Nanobody designs against a Sel1 repeat protein from Alkalilimnicola ehrlichii

The starting design is a 117-residue nanobody set against a mostly helical surface of its target, a Sel1 domain repeat-containing protein from Alkalilimnicola ehrlichii. All structures and outcomes here are computed, not measured.

Target: MRAEAQEGNPDAQYALGYMYFNGQGVEPDLDEAMEWIRRAAEQGHRPALEALTQLAAIGARKPTTAEDRPQEPEDDATGS

Starting nanobody: QVQLQESGGGLVQAGGSLRLSCAASGSISSFNALGWYRQAPGKQRELVAVIVGEMLIYADSVKGRFTISRDNAKNTVYLQMDSLRPEDTAVYYCNAARISDGTEDYWGQGTQVTVSS

Modelled complex:
Amino acid sequence: MRAEAQEGNPDAQYALGYMYFNGQGVEPDLDEAMEWIRRAAEQGHRPALEALTQLAAIGARKPTTAEDRPQEPEDDATGS
Amino acid sequence: QVQLQESGGGLVQAGGSLRLSCAASGSISSFNALGWYRQAPGKQRELVAVIVGEMLIYADSVKGRFTISRDNAKNTVYLQMDSLRPEDTAVYYCNAARISDGTEDYWGQGTQVTVSS
Repeated sequence: MRAEAQEGNPDAQYALGYMYFNGQGVEPDLDEAMEWIRRAAEQGHRPALEALTQLAAIGARKPTTAEDRPQEPEDDATGS
Repeated sequence: QVQLQESGGGLVQAGGSLRLSCAASGSISSFNALGWYRQAPGKQRELVAVIVGEMLIYADSVKGRFTISRDNAKNTVYLQMDSLRPEDTAVYYCNAARISDGTEDYWGQGTQVTVSS
């Protein structure tokens, strides 16, 4: 995951940013999360762009539902 | 309901410049993302440049050649396109998105940019 993100893989970059945002296997770090997500978005990665858009909206208020969170980078157990 | 109208497209020689404008029917200050996408014949629509909050996002293929900007007082988003190449030929679409009780996503009708070699 991290090595692939460092090599420029946009799916891996988005996944790594999501892990930092949520503290999955790492300490939560918003600055690190945003940097990885931005790198993916610069490559046209759609989920990363949508995540940045949602994060820009949250800047004026706190998240109230799961819909305010960035989408997970892979298929999840919920199957949505 | 917001309407977006693109202008400034046309035919230009390779190496030339064009400036696209996207006029919104209402305030653009409430949008969380504003930008430009393009679609060439037979290809999927792709990101060109987007303003997300205060962050500027450019596709790698246009970095250093295109500049996105906004003028909130005129409710207008701009795309300055320099050093144009035939590969930039496409219909360019303005897009605006905001989060309210869901994602509101608005698109213009598109403006044709044709770059001749």

Numbering runs sequentially along each chain, not by an antibody scheme. In the nanobody's CDR1, Asn32 and Ala33 rest on the target's Ala57 and Thr53, respectively. In CDR2, Val52 meets target Leu52, Met55 meets target Arg38 and Leu52, and Ile57 covers target Ala41 and Glu42. Ile99 of CDR3 lies across target Thr53, Gln54 and Ala57. From the framework, Leu47 touches target Leu49, and Lys63 forms a salt bridge with target Glu42. Every mutation is in the nanobody and is judged against the working design, the best so far.

The first design, Val52Phe, enlarges the CDR2 side chain that sits against target Leu52. It ranks far worse. No reliable pose emerges, probably because an aromatic ring needs more room than valine has against this helix.

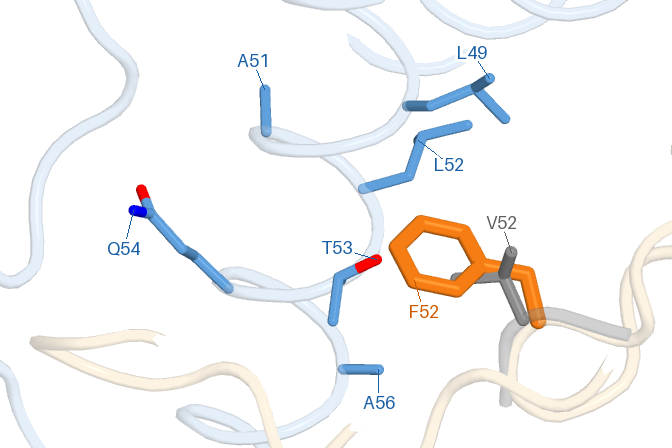
Val52Phe overlaid on the earlier pose near target Leu49, Leu52, Thr53 and Ala56, with the old side chain gray, the new one orange and target residues blue. These views use one predicted model apiece and draw its polar contacts as dashes; the text counts only contacts that most of the models share.

Tyr58Lys replaces a CDR2 ring that only grazes target Glu42. The mutation is predicted to be harmless, with no real gain, and is not kept. Lysine stays just as peripheral, so an opposite charge here does not by itself yield a salt bridge.

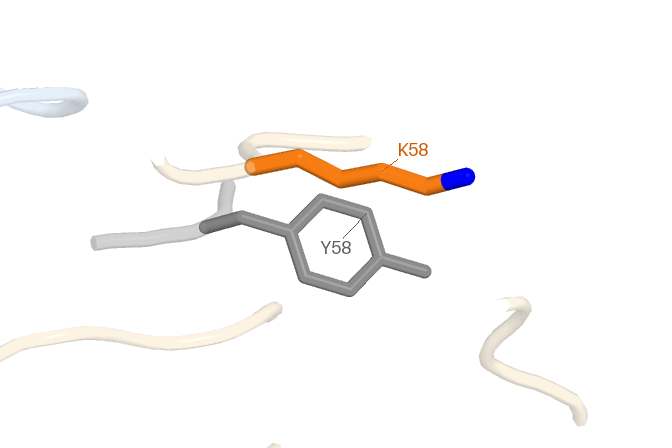
Tyr58Lys, with no target residue near enough to draw.

Next, Asn32Ser shortens the CDR1 contact with target Ala57, while Ile57Thr puts a smaller, polar group in place of the cover over target Ala41 and Glu42. The pair brings a large predicted loss and an uncertain pose. Reduced packing is a plausible cause, but the two mutations cannot be separated.

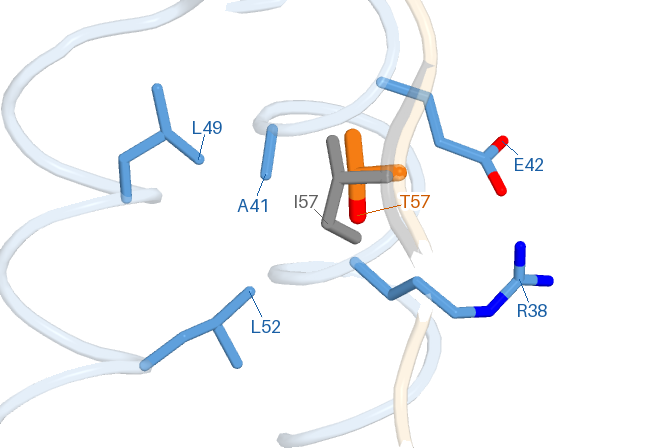
Ile57Thr overlaid on the earlier pose near target Arg38, Ala41 and Glu42.

Thr103Leu changes a CDR3 residue with no consistent target contact. It is predicted to be helpful and enters the working design. Leucine brushes target Glu50, and the backbone of nanobody Leu56 gains a hydrogen bond to target Arg38. The longer, nonpolar side chain may help seat the loop, though so light a touch explains little.

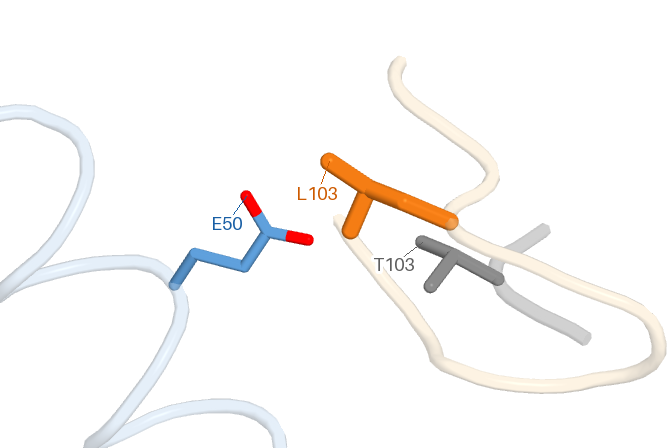
Thr103Leu beside target Glu50.

Ala97Trp puts a large ring in CDR3, where alanine just reaches target Thr53. This design ranks better, and the mutation is carried forward. Tryptophan lies against target Arg46 and Leu49 and hydrogen-bonds to Thr53, apparently filling vacant space with a ring that offers both nonpolar surface and an NH donor. Nearby contacts rearrange: nanobody Asn32 and Val52 now meet target Thr53, Ile57 takes over target Arg38 from Met55, and Asn32 and Ile99 leave target Ala57.

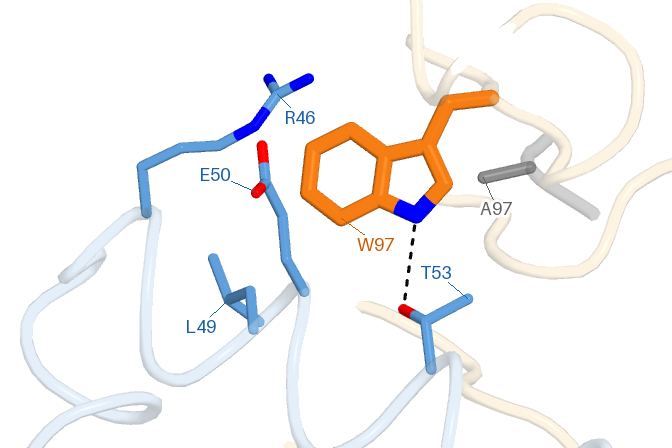
Ala97Trp among target Arg46, Leu49, Glu50 and Thr53.

Ala59Tyr makes a similar enlargement in CDR2, at an alanine on the fringe of target Glu42. It is predicted to be very damaging, and the nanobody finds no dependable placement. Tyrosine probably crowds this edge; a faint contact need not mean there is room to grow.

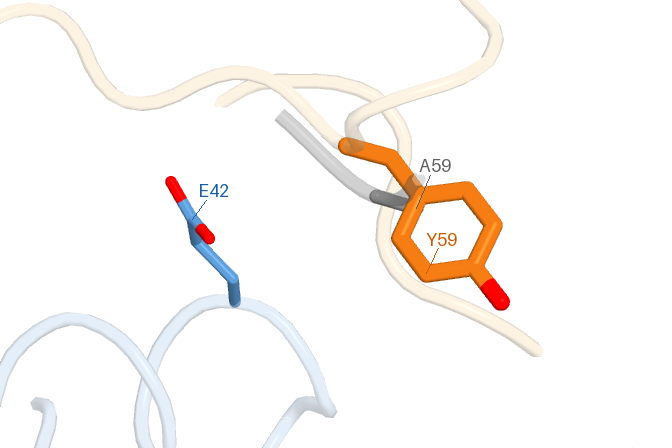
Ala59Tyr beside target Glu42.

Asn32Asp adds a negative charge against target Thr53, and Asp105Asn removes one from CDR3, where it forms a salt bridge with target Arg46. Together they rank far worse, with no credible pose. Either the lost ion pair or the cost of partly burying a new charge could be responsible.

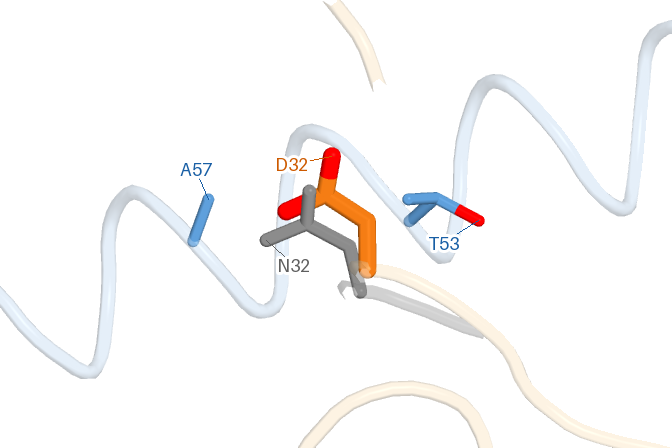
Asn32Asp overlaid on the earlier pose near target Thr53 and Ala57.

Asp105Ala, on its own, trims the partner of target Arg46 to a methyl group. The predicted loss is large, and the pose becomes unreliable. This isolates the aspartate and suggests that its salt bridge helps anchor CDR3.

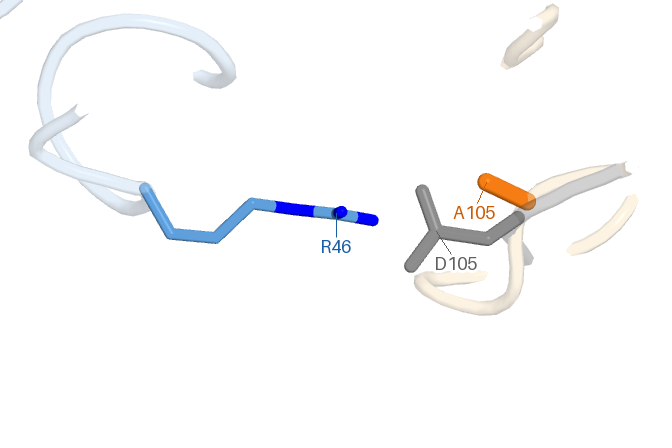
Asp105Ala overlaid on the earlier pose beside target Arg46.

Gly53Asn adds a side chain where CDR2 skims target Ala56, and Asp105Tyr offers target Arg46 a ring in place of an acid. The combination is predicted to be very harmful and gives no clear pose. Losing the salt bridge could suffice, so the effect of Gly53Asn remains unknown.

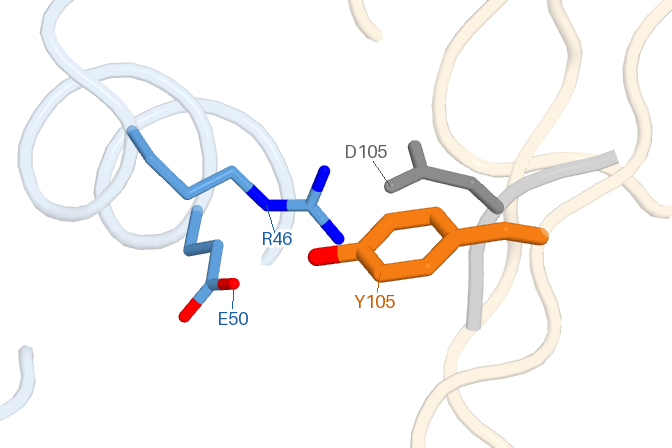
Asp105Tyr overlaid on the earlier pose near target Arg46 and Glu50.

Asp105Gln gives target Arg46 a longer, neutral partner that can still hydrogen-bond. It ranks far worse, again without a trustworthy pose. Every replacement tried here removes the negative charge, which suggests that polarity alone is not enough.

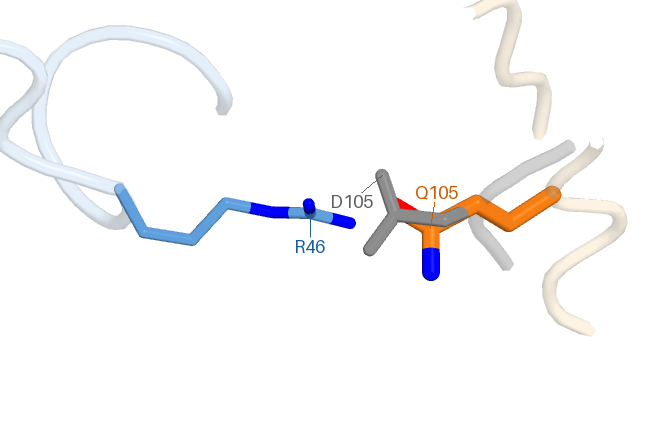
Asp105Gln overlaid on the earlier pose beside target Arg46.

Trp97Arg exchanges the ring that contacts target Arg46, Leu49 and Thr53 for a flexible, positive side chain. A large predicted loss follows. The pose shifts and the new arginine only grazes target Leu49, while nanobody Asn32 loses target Thr53 and Leu47 loses target Gly44 and Leu49. Arginine probably fills the space poorly and may be repelled by target Arg46.

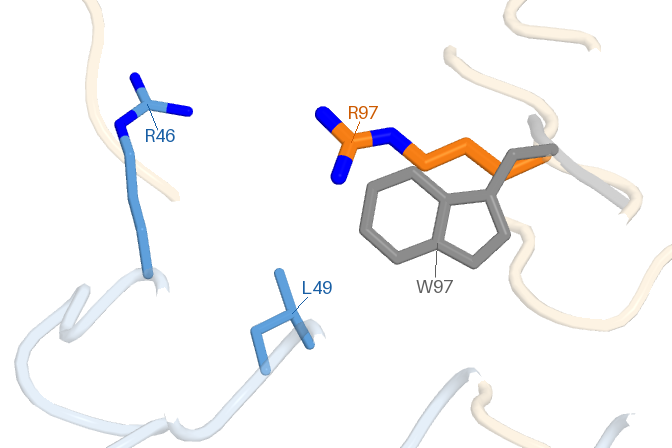
Trp97Arg near target Arg46 and Leu49, with the earlier nanobody overlaid on the new pose.

Val52Tyr enlarges the contact with target Leu52 and Thr53. With it, Leu103Ile moves the branch point of a side chain that by now rests on target Glu50, its backbone hydrogen-bonded to target Arg46. The pair is predicted to be severely damaging, and the pose is unresolved. Crowding by tyrosine would fit the Val52Phe result, though isoleucine may contribute.

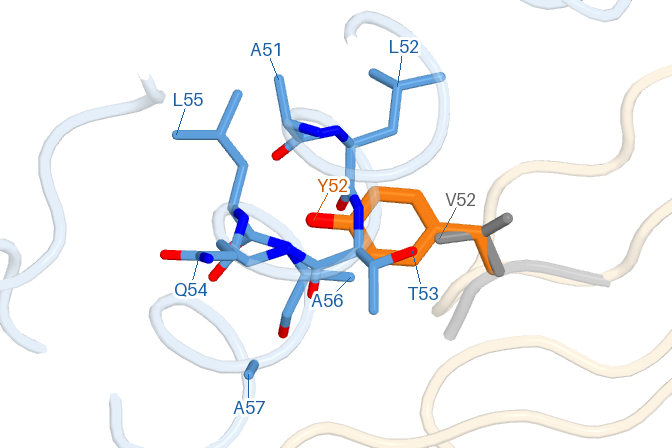
Val52Tyr overlaid on the earlier pose near target Leu52, Thr53, Ala56 and Ala57.

Leu56Gly removes a CDR2 side chain from a residue that currently has no lasting target contact. It is predicted to be tolerated, ranking about level, and is not adopted. Glycine's backbone hydrogen-bonds to target Arg38, nanobody Met55 regains that arginine, and Leu47 trades target Leu49 for Glu42. The leucine side chain seems dispensable, as expected where the backbone supplies the contact.

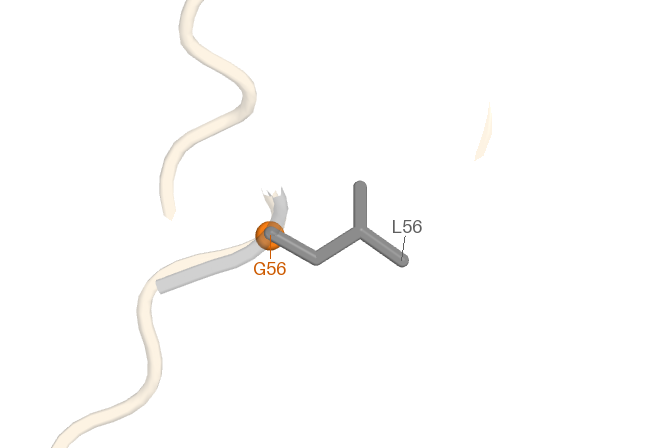
Leu56Gly, with no target residue near enough to draw.

Trp97Gly strips away the ring lying on target Arg46 and Leu49 and bonded to Thr53, while Leu103Ile reshapes the contact with target Glu50. This design ranks far worse and has no convincing pose. The missing tryptophan is a likely cause, given Trp97Arg, but Leu103Ile is never tested alone.

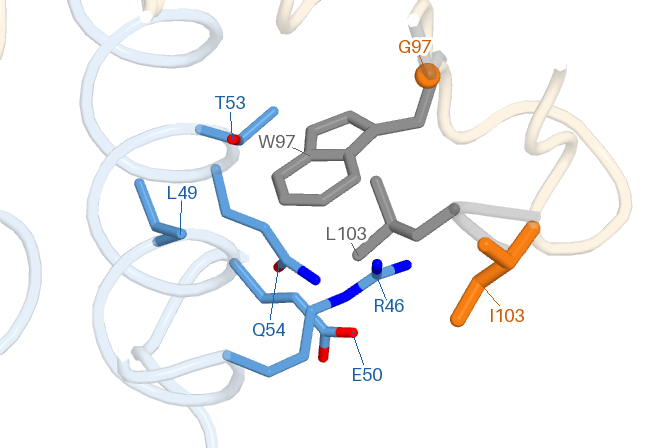
Trp97Gly and Leu103Ile overlaid on the earlier pose near target Arg46, Leu49, Glu50 and Thr53.

Leu34Met alters a CDR1 residue without regular target contact, and Tyr58Phe removes the hydroxyl from the ring at the margin of target Glu42. The pair is predicted to be advantageous, and both join the working design. Methionine still makes no consistent contact, and phenylalanine remains marginal. The contacts do not explain the gain, and neither mutation can take sole credit.

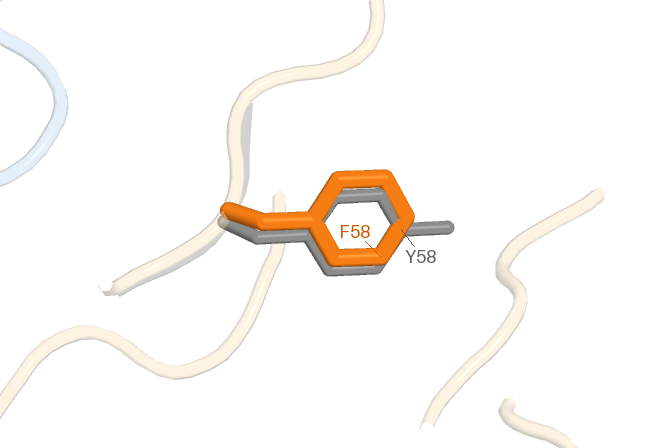
Tyr58Phe, with no target residue near enough to draw.

Leu103Lys introduces a positive charge where leucine lies on target Glu50 and Thr53, with its backbone bonded to target Arg46. The result is a large predicted loss. Lysine does form a salt bridge with target Glu50, but the contacts with Thr53 and Arg46 go. Nanobody Trp97 picks up target Glu50 while losing its packing and hydrogen bond to Thr53, and Ile99 loses target Gln54. The ion pair apparently cannot make up for the disturbed fit of CDR3.

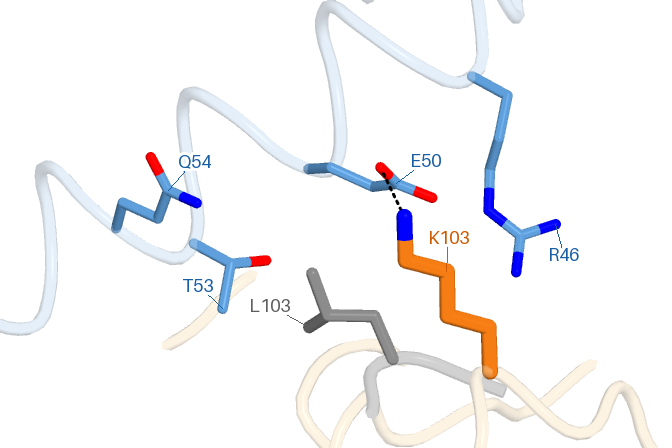
Leu103Lys among target Arg46, Glu50, Thr53 and Gln54.

Met55Ala shortens a CDR2 side chain resting on target Leu52. It is predicted to be harmless but no better, so methionine stays. Alanine loses the contact, nanobody Leu56 loses its backbone bond to target Arg38, and nanobody Lys63 comes close to that like-charged arginine. The level ranking suggests that these CDR2 contacts carry little weight.

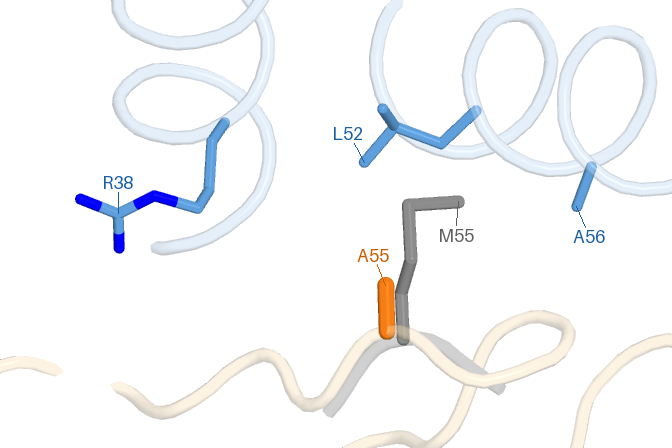
Met55Ala near target Arg38, Leu52 and Ala56.

The best design overall carries Leu34Met, Tyr58Phe, Ala97Trp and Thr103Leu. It ranks far better than the start, and its interface is predicted with moderate confidence.

Final nanobody: QVQLQESGGGLVQAGGSLRLSCAASGSISSFNAMGWYRQAPGKQRELVAVIVGEMLIFADSVKGRFTISRDNAKNTVYLQMDSLRPEDTAVYYCNAWRISDGLEDYWGQGTQVTVSS

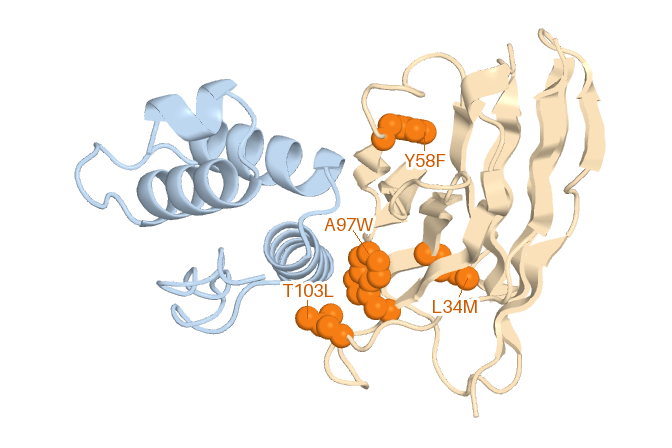
The final complex, with the target pale blue, the nanobody pale orange and the mutated side chains as orange spheres.

The predictions favor a binder whose CDR3 fits closely over the target's Arg46, Leu49, Glu50 and Thr53. On the nanobody, that means tryptophan at 97 for broad packing and a hydrogen bond, nonpolar leucine at 103, and negatively charged aspartate at 105 to pair with target Arg46. Compact Val52 suits target Leu52 and Thr53, and small Ala59 suits the edge by target Glu42. Nanobody Asn32, Leu47, Ile57, Ile99 and the Lys63 salt bridge complete the modelled interface, though none is tested alone. Nanobody positions 55, 56 and 58 are more forgiving. The predictions argue against aromatic rings at nanobody positions 52 and 59, positive side chains at 97 and 103, and neutral replacements for Asp105.